# Mutating a minibinder against the Death-on-curing protein from Companilactobacillus

Target sequence: MKNMENKLEKLTYDQIVAIHLAINDSEEITFSEKRLQSNVEFLNQFDNLNVYLTHLFCTIICDDIFAKDNIQTAIVAMDFFLRRNGYCLDLANKEEHKTIMDLVKTIQDSRELKKTELNYIQSRLADCVHPYSD

Starting binder: MSEKEEKSDEAYLEIIKKFMKKLREVKEEEDEEKREEKLKVLEELLEFLEEVYGKPLVYVFKFLVDFILKYQ

A model of the two together, with the target as the first chain:
């Protein structure tokens, strides 16, 4: 049996849907199952925590998987993912909130994120990632 | 997946769900005075959650409040 300490715990299709259902008040949600399946398969290639986190954030926001609440879903998905891997998302103050919202705008304004944009997003997200001490 | 991990996931998602419901009630309130009253209750809930569950849990909620009320 492999040592769980060395393996990145990635989100499943079902976990992302459950996160969205927790955020969205509707009894029934509308989303592109095909896109979500493709996004999960795409994300599974990344084994570095910061790289995975960045693509998780960007794909949920960029691809409009759900009819609404994609930004909220992406934030909670990041936190859920980080907690499972021993980390947390440190958003203690308004400066960090503005940083995150500037990243969202960058993602939403881009038709295709360039490598320089992805590297920038990754660096800014990494600044918010801390070991879960509690 | 173990039963303990599933119960922890369920508890986390239930807290998210209840918090989001209350946050939407603040945003959807058109009466400014009533909205401020609901926001005060929500902020008191955040203080309670921080004391019981610790700061890392509350950080995401603080962002969601700021996002929904300021950036939406």
């Amino acid at each position: 049996m492999k040592n769980m300490e060395n393996k990145l715990e990635k989100l499943t299709y079902d976990q992302i849907v459950a996160i969205h259902l927790a955020i969205n008040d509707s009894e029934e949600i509308t989303f592109s199952e095909k896109r979500l399946q493709s996004n999960v398969e795409f994300l599974n290639q990344f084994d570095n925590l910061n790289v995975y986190l960045t693509h998780l954030f960007c794909t949920i926001i960029c691809d409009d998987i759900f009819a609404k609440d994609n930004i909220q879903t992406a934030i909670v998905a990041m936190d859920f993912f980080l907690r499972r891997n021993g980390y947390c998302l440190d958003l203690a103050n308004k400066e960090e909130h503005k940083t995150i919202m500037d990243l969202v705008k960058t993602i939403q304004d881009s038709r295709e994120l360039k490598k320089t944009e992805l590297n920038y997003i990754q660096s800014r997200l990494a600044d918010c990632v801390h070991p879960y001490s509690d | 997946m173990s039963e303990k991990e599933e119960k922890s996931d369920e508890a986390y998602l239930e807290i998210i769900k209840k918090f989001m419901k209350k946050l939407r009630e603040v945003k959807e309130e058109e009466d400014e005075e009533k909205r401020e009253e609901k926001l005060k209750v929500l902020e008191e809930l955040l203080e309670f959650l921080e004391e019981v569950y610790g700061k890392p849990l509350v950080y995401v909620f603080k962002f969601l409040v700021d996002f929904i009320l300021k950036y939406q």

All structures and binding effects here are predictions from computer models, not measurements.

## Aspartate 9 to leucine, phenylalanine 63 to leucine

Do these binder mutations give better predicted affinity than the starting design has? No, about equal affinity.

On the binder's first helix, Leu9 still rests against target Phe80 but cannot keep aspartate's salt bridge to Arg84. On the third helix, Leu63 retains phenylalanine's contacts with target Ile75, Leu91, His97 and Ile100, losing Met101. A smaller hydrophobic side chain apparently serves here. The starting design remains the running best.

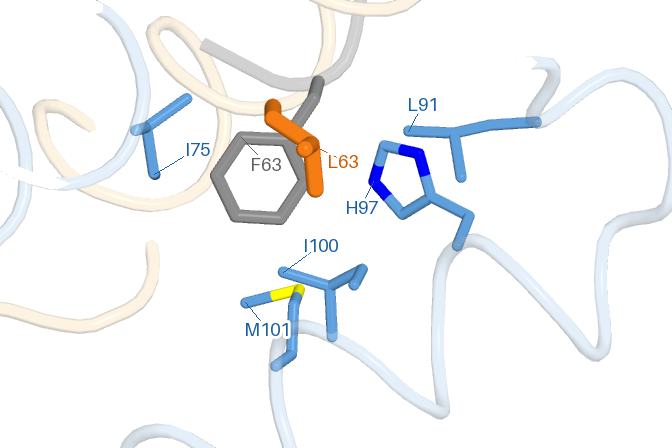
Binder phenylalanine 63 (gray) to leucine (orange), with target Ile75, Leu91, His97, Ile100 and Met101 (blue). Throughout, dashed lines are the polar contacts of just the one model drawn; the text counts only contacts that most of the models share.

## Tyrosine 53 to glutamine, valine 60 to leucine

How does this pair affect recognition of the target? Predicted recognition looks essentially the same.

Binder position 53, on the second helix, has no lasting target contact with either side chain. On the third helix, Leu60 lies against target Asp79 as valine does, so its extra carbon finds no new partner. Neither mutation is kept.

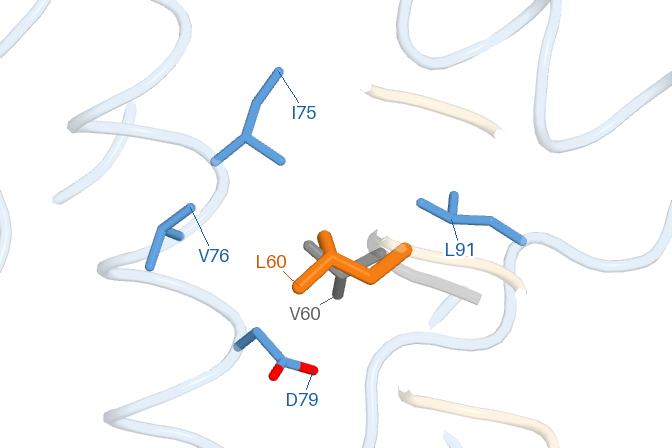
Binder valine 60 to leucine, with target Ile75, Val76, Asp79 and Leu91.

## Glycine 54 to lysine, aspartate 66 to serine, phenylalanine 67 to leucine, glutamine 72 to tyrosine

Is this mutant predicted to strengthen or weaken binding? Neither; predicted binding stays about the same.

Binder Ser66 gives up aspartate's salt bridge to target Lys94 and hydrogen bond to His97, suggesting these are dispensable. Binder Leu67 preserves phenylalanine's packing against target Ile71, Gln72 and Met101. The binder's loop positions 54 and 72 contribute little contact before or after. The running best is unchanged.

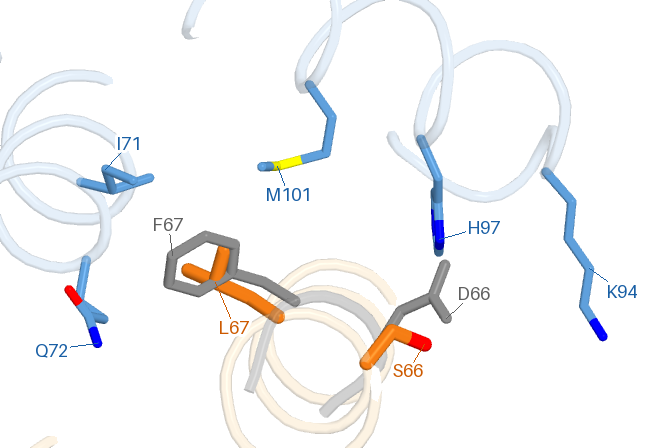
Binder phenylalanine 67 to leucine and aspartate 66 to serine, with target Ile71, Gln72, Lys94, His97 and Met101.

## Isoleucine 16 to threonine, valine 60 to isoleucine

Is the predicted effect on affinity enhancing, neutral or detrimental? Neutral.

The smaller, more polar Thr16 on the binder's first helix keeps target Ala22 but loses Val76. Binder Ile60 adds target Leu89 to the Asp79 contact. Loss and gain may cancel, or both may be minor. Neither mutation is kept.

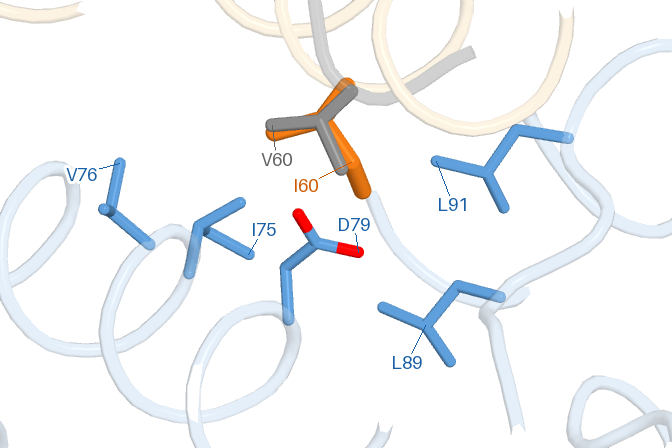
Binder valine 60 to isoleucine, with target Ile75, Val76, Asp79, Leu89 and Leu91.

## Tyrosine 59 to leucine, phenylalanine 63 to histidine

Are these mutations likely to reinforce the interaction? No, it is predicted to be left as is.

On the binder's third helix, Leu59 keeps target Asp90 and trades Leu91 and Ala92 for Cys88. Binder His63 abandons most of phenylalanine's hydrophobic partners, instead touching target Asp90 and Leu91 and hydrogen-bonding to the Leu89 backbone. New polar contacts, including a salt bridge from binder Lys55 to target Asp90, may compensate. The running best stands.

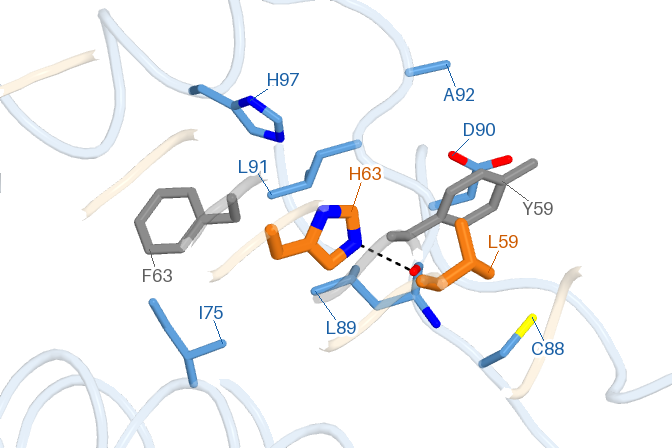
Binder phenylalanine 63 to histidine and tyrosine 59 to leucine, with target Ile75, Cys88, Leu89, Asp90, Leu91, Ala92 and His97.

## Glycine 54 to alanine, tyrosine 59 to arginine

Relative to the running best, is this mutant a tighter or looser binder? Neither; predicted affinity matches.

Binder Arg59 forms a salt bridge with target Asp90 while still lying along Leu91 and Ala92. This target loop may be exposed enough for water to weaken such a charge pair. Binder Ala54, like glycine, has no regular partner. Neither mutation is kept.

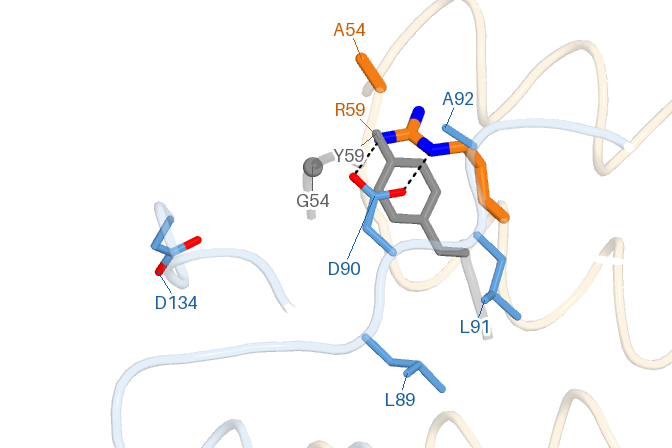
Binder tyrosine 59 to arginine and glycine 54 to alanine, with target Leu89, Asp90, Leu91, Ala92 and Asp134.

## Methionine 20 to phenylalanine, tyrosine 59 to phenylalanine

Does this pair give better affinity than the running best has? Yes, better predicted affinity.

On the binder's first helix, Met20 touches only target Ile23, whereas the broad ring of Phe20 also reaches Gln72 and Val76. Binder Phe59 keeps target Leu91 and Ala92 but drops Asp90. Fuller packing at 20 is a plausible explanation, though the pair is not tested separately. Both mutations enter the new running best.

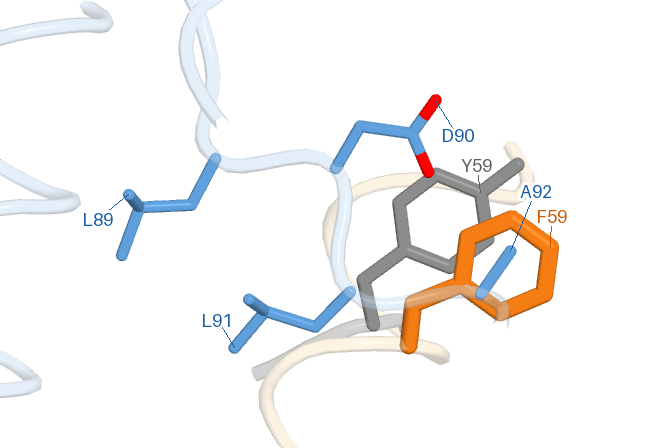
Binder tyrosine 59 to phenylalanine, with target Leu89, Asp90, Leu91 and Ala92.

## Aspartate 9 to glutamate, valine 60 to isoleucine

What do these mutations do to target recognition? In the model, it looks essentially the same.

The longer binder Glu9 stays on target Phe80 and exchanges the Arg84 salt bridge for a hydrogen bond to Gln15. Binder Val60 touches target Leu89 in the running best, and isoleucine adds Asp79. Neither mutation is kept.

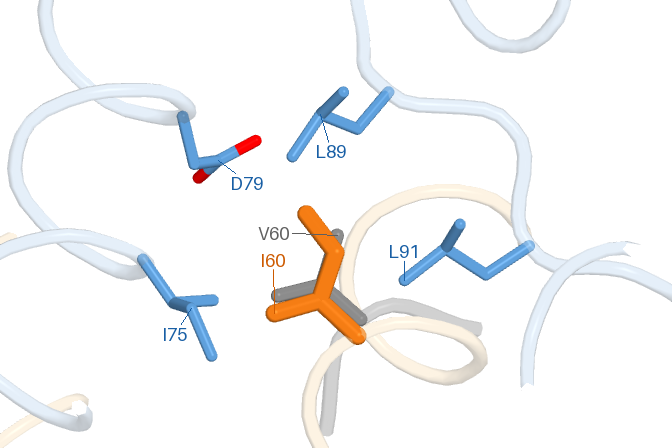
Binder valine 60 to isoleucine, with target Ile75, Asp79, Leu89 and Leu91.

## Phenylalanine 59 to methionine, phenylalanine 67 to methionine

Is the double methionine mutant predicted to strengthen or weaken binding? Neither; predicted binding hardly moves.

Each flexible chain inherits its ring's partners: binder Met59 covers target Leu91 and Ala92, and binder Met67 covers target Ile71, Gln72 and Met101. Neither site seems to require an aromatic ring. The running best is unchanged.

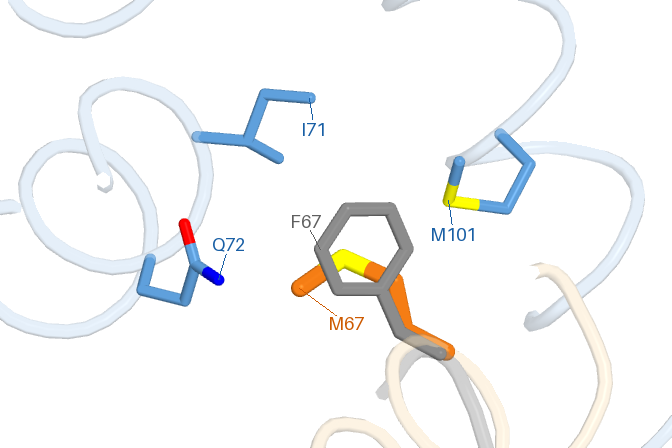
Binder phenylalanine 67 to methionine, with target Ile71, Gln72 and Met101.

## Phenylalanine 59 to tyrosine, valine 60 to arginine

Is this pair enhancing, neutral or detrimental for predicted affinity? Strongly detrimental.

Binder Tyr59 restores the starting residue and keeps target Leu91 and Ala92, so suspicion falls on binder Arg60. It gains a salt bridge to target Asp79 but loses valine's Leu89 contact. Burying a long, charged side chain beside hydrophobic residues may cost more than the bridge repays. Both mutations are dropped.

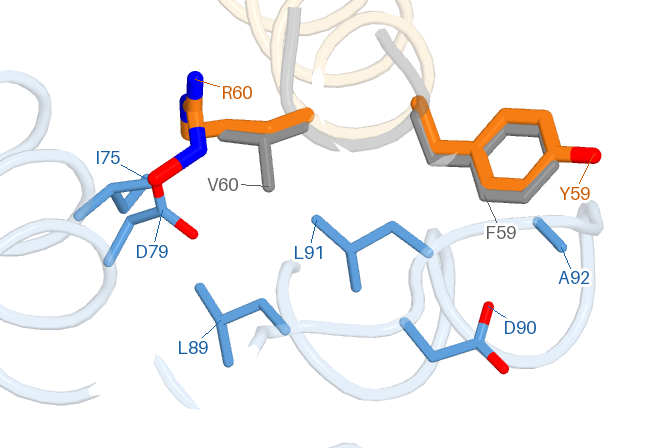
Binder valine 60 to arginine and phenylalanine 59 to tyrosine, with target Ile75, Asp79, Leu89, Asp90, Leu91 and Ala92.

## Tyrosine 12 to lysine, leucine 13 to glycine, tyrosine 53 to phenylalanine, phenylalanine 63 to lysine

Is this set likely to reinforce the interaction? No, it is predicted to undermine it severely.

The mutant cannot be placed reliably on the target, so its contacts are unknown. In the running best, binder Tyr12 lies against target Val76, Phe80 and Arg83 and hydrogen-bonds to Asp79, while binder Leu13 covers target Ala18 and Ile19. Binder Tyr53 only grazes the target. Putting charges at 12 and the largely hydrophobic 63 site, and removing a side chain at 13, could each do harm. None is kept.

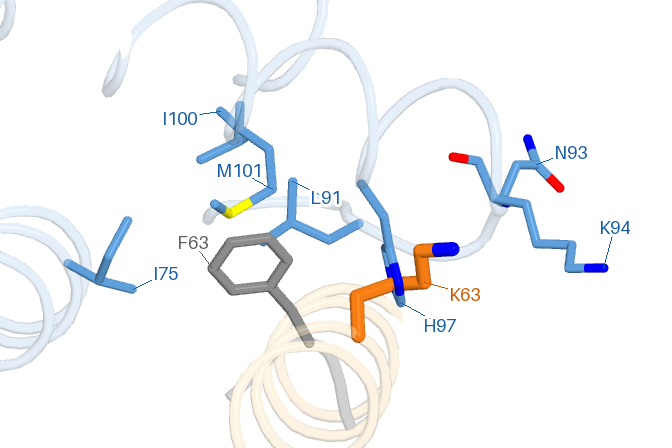
Binder phenylalanine 63 to lysine, overlaid on the earlier design's pose, with target Ile75, Leu91, Asn93, Lys94, His97, Ile100 and Met101.

## Glutamate 5 to proline, aspartate 9 to proline, leucine 13 to valine, valine 60 to serine

Is this mutant tighter or looser than the running best? Looser, by prediction.

Binder Pro5 removes a like-charge pairing with target Glu9, but binder Pro9 forfeits the salt bridge to target Arg84, and both prolines may disrupt the first helix. Binder Val13 keeps target Ala18 but loses Ile19. Binder Ser60 trades packing against target Leu89 for a hydrogen bond to Asp79. No single cause can be isolated, and all are dropped.

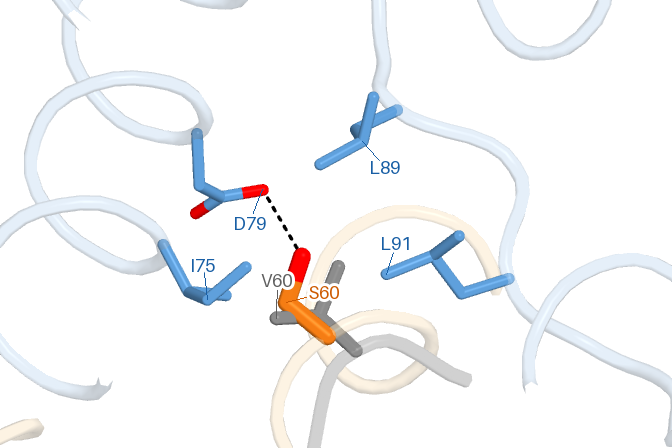
Binder valine 60 to serine, with target Ile75, Asp79, Leu89 and Leu91.

## Tyrosine 12 to leucine, leucine 13 to methionine, lysine 17 to arginine, valine 60 to phenylalanine

Do these mutations improve on the running best's affinity? No, predicted affinity is much poorer.

Binder Leu12 retains only target Phe80, losing tyrosine's wider packing and Asp79 hydrogen bond. Binder Arg17 loses lysine's salt bridge to target Asp25 and only brushes Ala22. Binder Met13 adds target Phe80, and binder Phe60 spreads across target Ile75, Val76, Asp79, Leu89 and Leu91. That bulk may push the helices out of place, since binder Phe20 and Leu64 both lose target Gln72. None is kept.

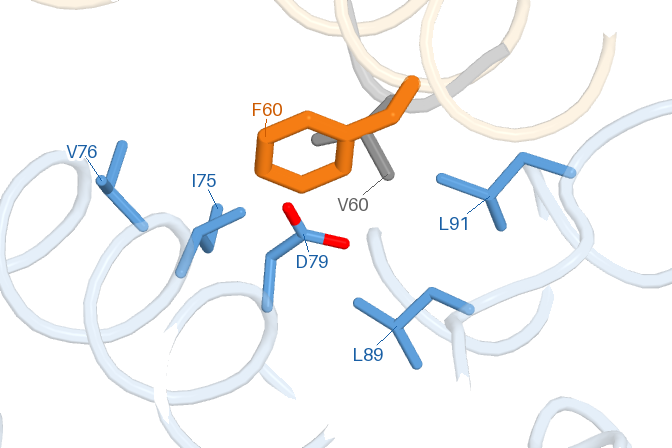
Binder valine 60 to phenylalanine, with target Ile75, Val76, Asp79, Leu89 and Leu91.

## Leucine 57 to phenylalanine, valine 60 to isoleucine

How well does this mutant recognise the target? Essentially as well as the running best, the model suggests.

Binder Phe57, early in the third helix, leans on target Arg83 just as leucine does. Binder Ile60 swaps target Leu89 for Ile75, Val76 and Asp79. Modest extra bulk again seems tolerated at 60 without benefit. Neither mutation is kept.

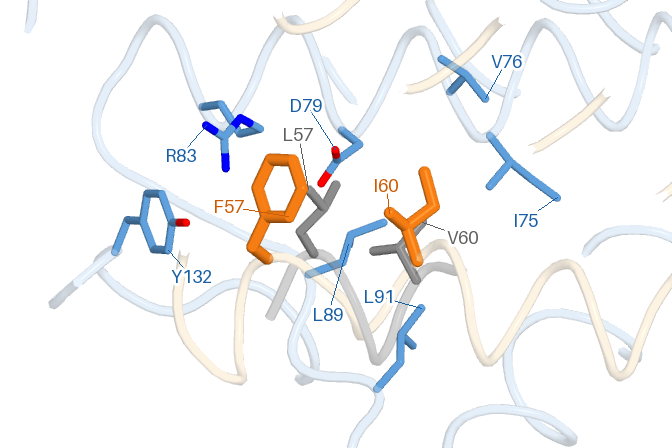
Binder valine 60 to isoleucine and leucine 57 to phenylalanine, with target Ile75, Val76, Asp79, Arg83, Leu89, Leu91 and Tyr132.

## Aspartate 9 to glutamate, aspartate 66 to tyrosine

Is this pair predicted to strengthen or weaken binding? Neither; predicted binding stays about level.

Binder Glu9 again exchanges target Arg84 for Gln15. Binder Tyr66 loses the hydrogen bond to target His97 and merely skims it, another hint that this bond matters little. The running best stands.

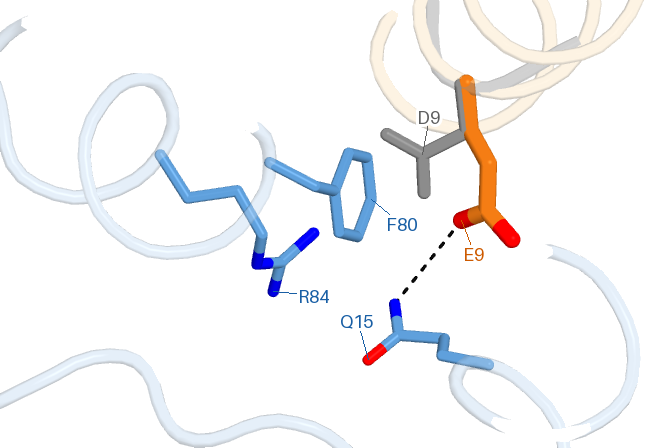
Binder aspartate 9 to glutamate, with target Gln15, Phe80 and Arg84.

## Methionine 1 to valine, leucine 64 to tyrosine

Is the expected effect on affinity enhancing, neutral or detrimental? Detrimental, by a wide margin.

The binder's terminal Met1 only grazes target Arg84 and Val1 has no regular contact, making position 64 the likelier cause. Binder Tyr64 keeps leucine's contacts with target Gln72 and Ile75, adds Val76, and hydrogen-bonds to the Gln72 and Val76 backbone. These gains do not explain the result; the large polar ring may crowd the site. Both mutations are dropped.

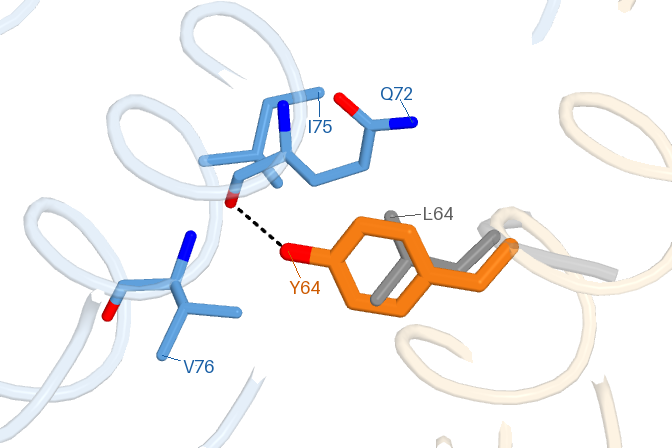
Binder leucine 64 to tyrosine, with target Gln72, Ile75 and Val76.

## Phenylalanine 20 to tyrosine, lysine 62 to alanine

Are these mutations likely to reinforce the interaction? No, the prediction is that they greatly undermine it.

Binder Tyr20 keeps target Ile23 and Gln72 but loses Val76, and its hydroxyl finds no hydrogen bond on the target. An unpaired polar group could be costly here. Binder position 62 only brushes target His97 either way, though an indirect effect is possible. Neither mutation is kept.

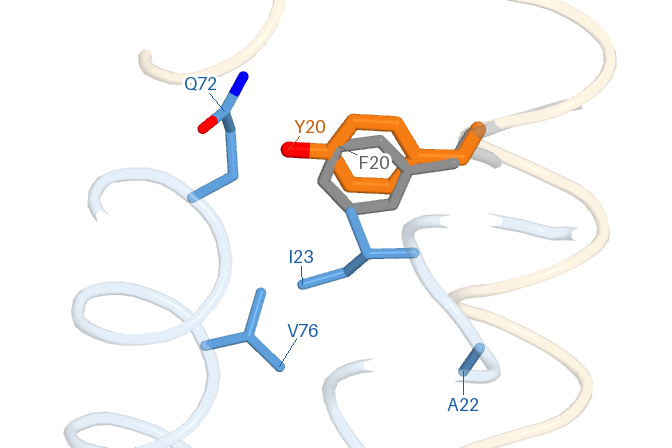
Binder phenylalanine 20 to tyrosine, with target Ala22, Ile23, Gln72 and Val76.

## Aspartate 9 to glutamine, lysine 17 to tyrosine, arginine 24 to methionine, aspartate 66 to threonine

Against the running best, is this mutant tighter or looser? It is predicted to be far looser.

The binder shifts position, and no mutated residue holds a lasting target contact. Gone are the salt bridges from binder Asp9 to target Arg84 and from binder Lys17 and Arg24 to target Asp25, along with hydrogen bonds to target His97 and the Ile23 backbone. Together these polar contacts may help orient the binder. None of the mutations is kept.

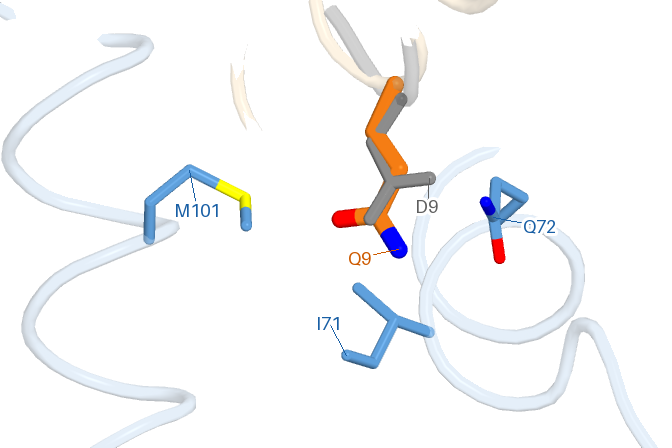
Binder aspartate 9 to glutamine, with the old binder overlaid on the new pose and target Ile71, Gln72 and Met101.

## Glutamate 6 to lysine, aspartate 9 to glutamate, leucine 13 to isoleucine, phenylalanine 59 to asparagine

Does this set give better affinity than the running best has? Yes, better predicted affinity.

Binder Asn59 adds a hydrogen bond to target Asp90 while keeping Leu91 and Ala92, so a small amide seems to suit this loop. Binder Ile13 preserves contact with target Ala18 and Ile19, and position 6 remains off the interface. Binder Glu9 again swaps target Arg84 for Gln15, which brought no gain in earlier mutants. Credit belongs to the set, and all four mutations are kept.

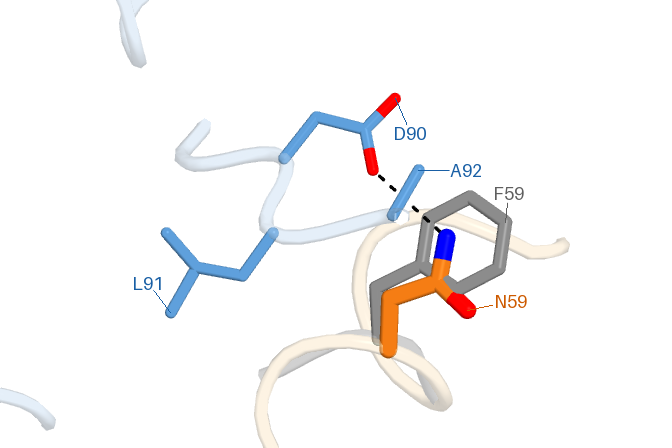
Binder phenylalanine 59 to asparagine, with target Asp90, Leu91 and Ala92.

## The overall best design

This last mutant is the best design: MSEKEKKSEEAYIEIIKKFFKKLREVKEEEDEEKREEKLKVLEELLEFLEEVYGKPLVNVFKFLVDFILKYQ

It differs from the start at binder Lys6, Glu9, Ile13, Phe20 and Asn59. Its predicted binding is far better, and its interface is modelled with confidence.

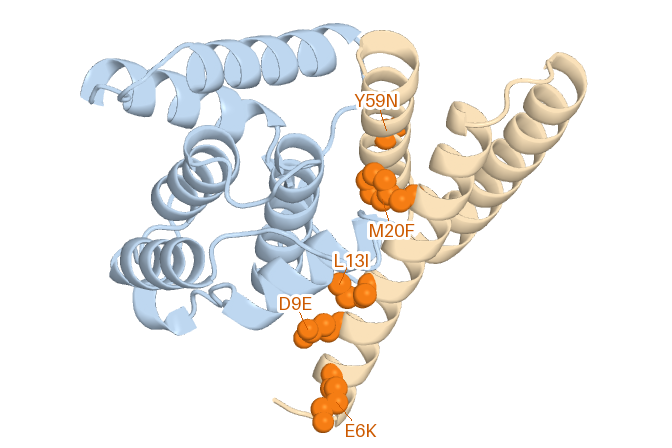
The final complex, with the target pale blue, the binder pale orange and side chains that differ from the start as orange spheres.

## What this target wants from a binder

On the binder's first helix, the predictions favor tyrosine at 12, packing against target Val76, Phe80 and Arg83 and hydrogen-bonding to Asp79. They favor isoleucine or leucine at 13 over target Ala18 and Ile19, and phenylalanine at 20 between target Ile23, Gln72 and Val76. Around these, the best design has Glu9 toward target Gln15, Lys17 against target Ala22 and Arg24 toward target Asp25.

On the third helix, they favor modest aliphatic side chains at 60 and 64, near target Leu89 and Ile75 respectively. Phenylalanine serves at 63 and 67, around target Ile71, Ile75, Ile100 and Met101, although some smaller residues are tolerated. Position 59 accepts varied chemistry, with asparagine reaching target Asp90 in the best design.

The predictions discourage tyrosine at binder positions 20 and 64, arginine or phenylalanine at 60, replacing Tyr12, prolines in the first helix, and removing several charged contacts at once. Each warning comes from mutants with multiple changes, so each is an inference. Throughout, an added salt bridge or hydrogen bond does not guarantee better predicted binding; the side chain must also fit its site.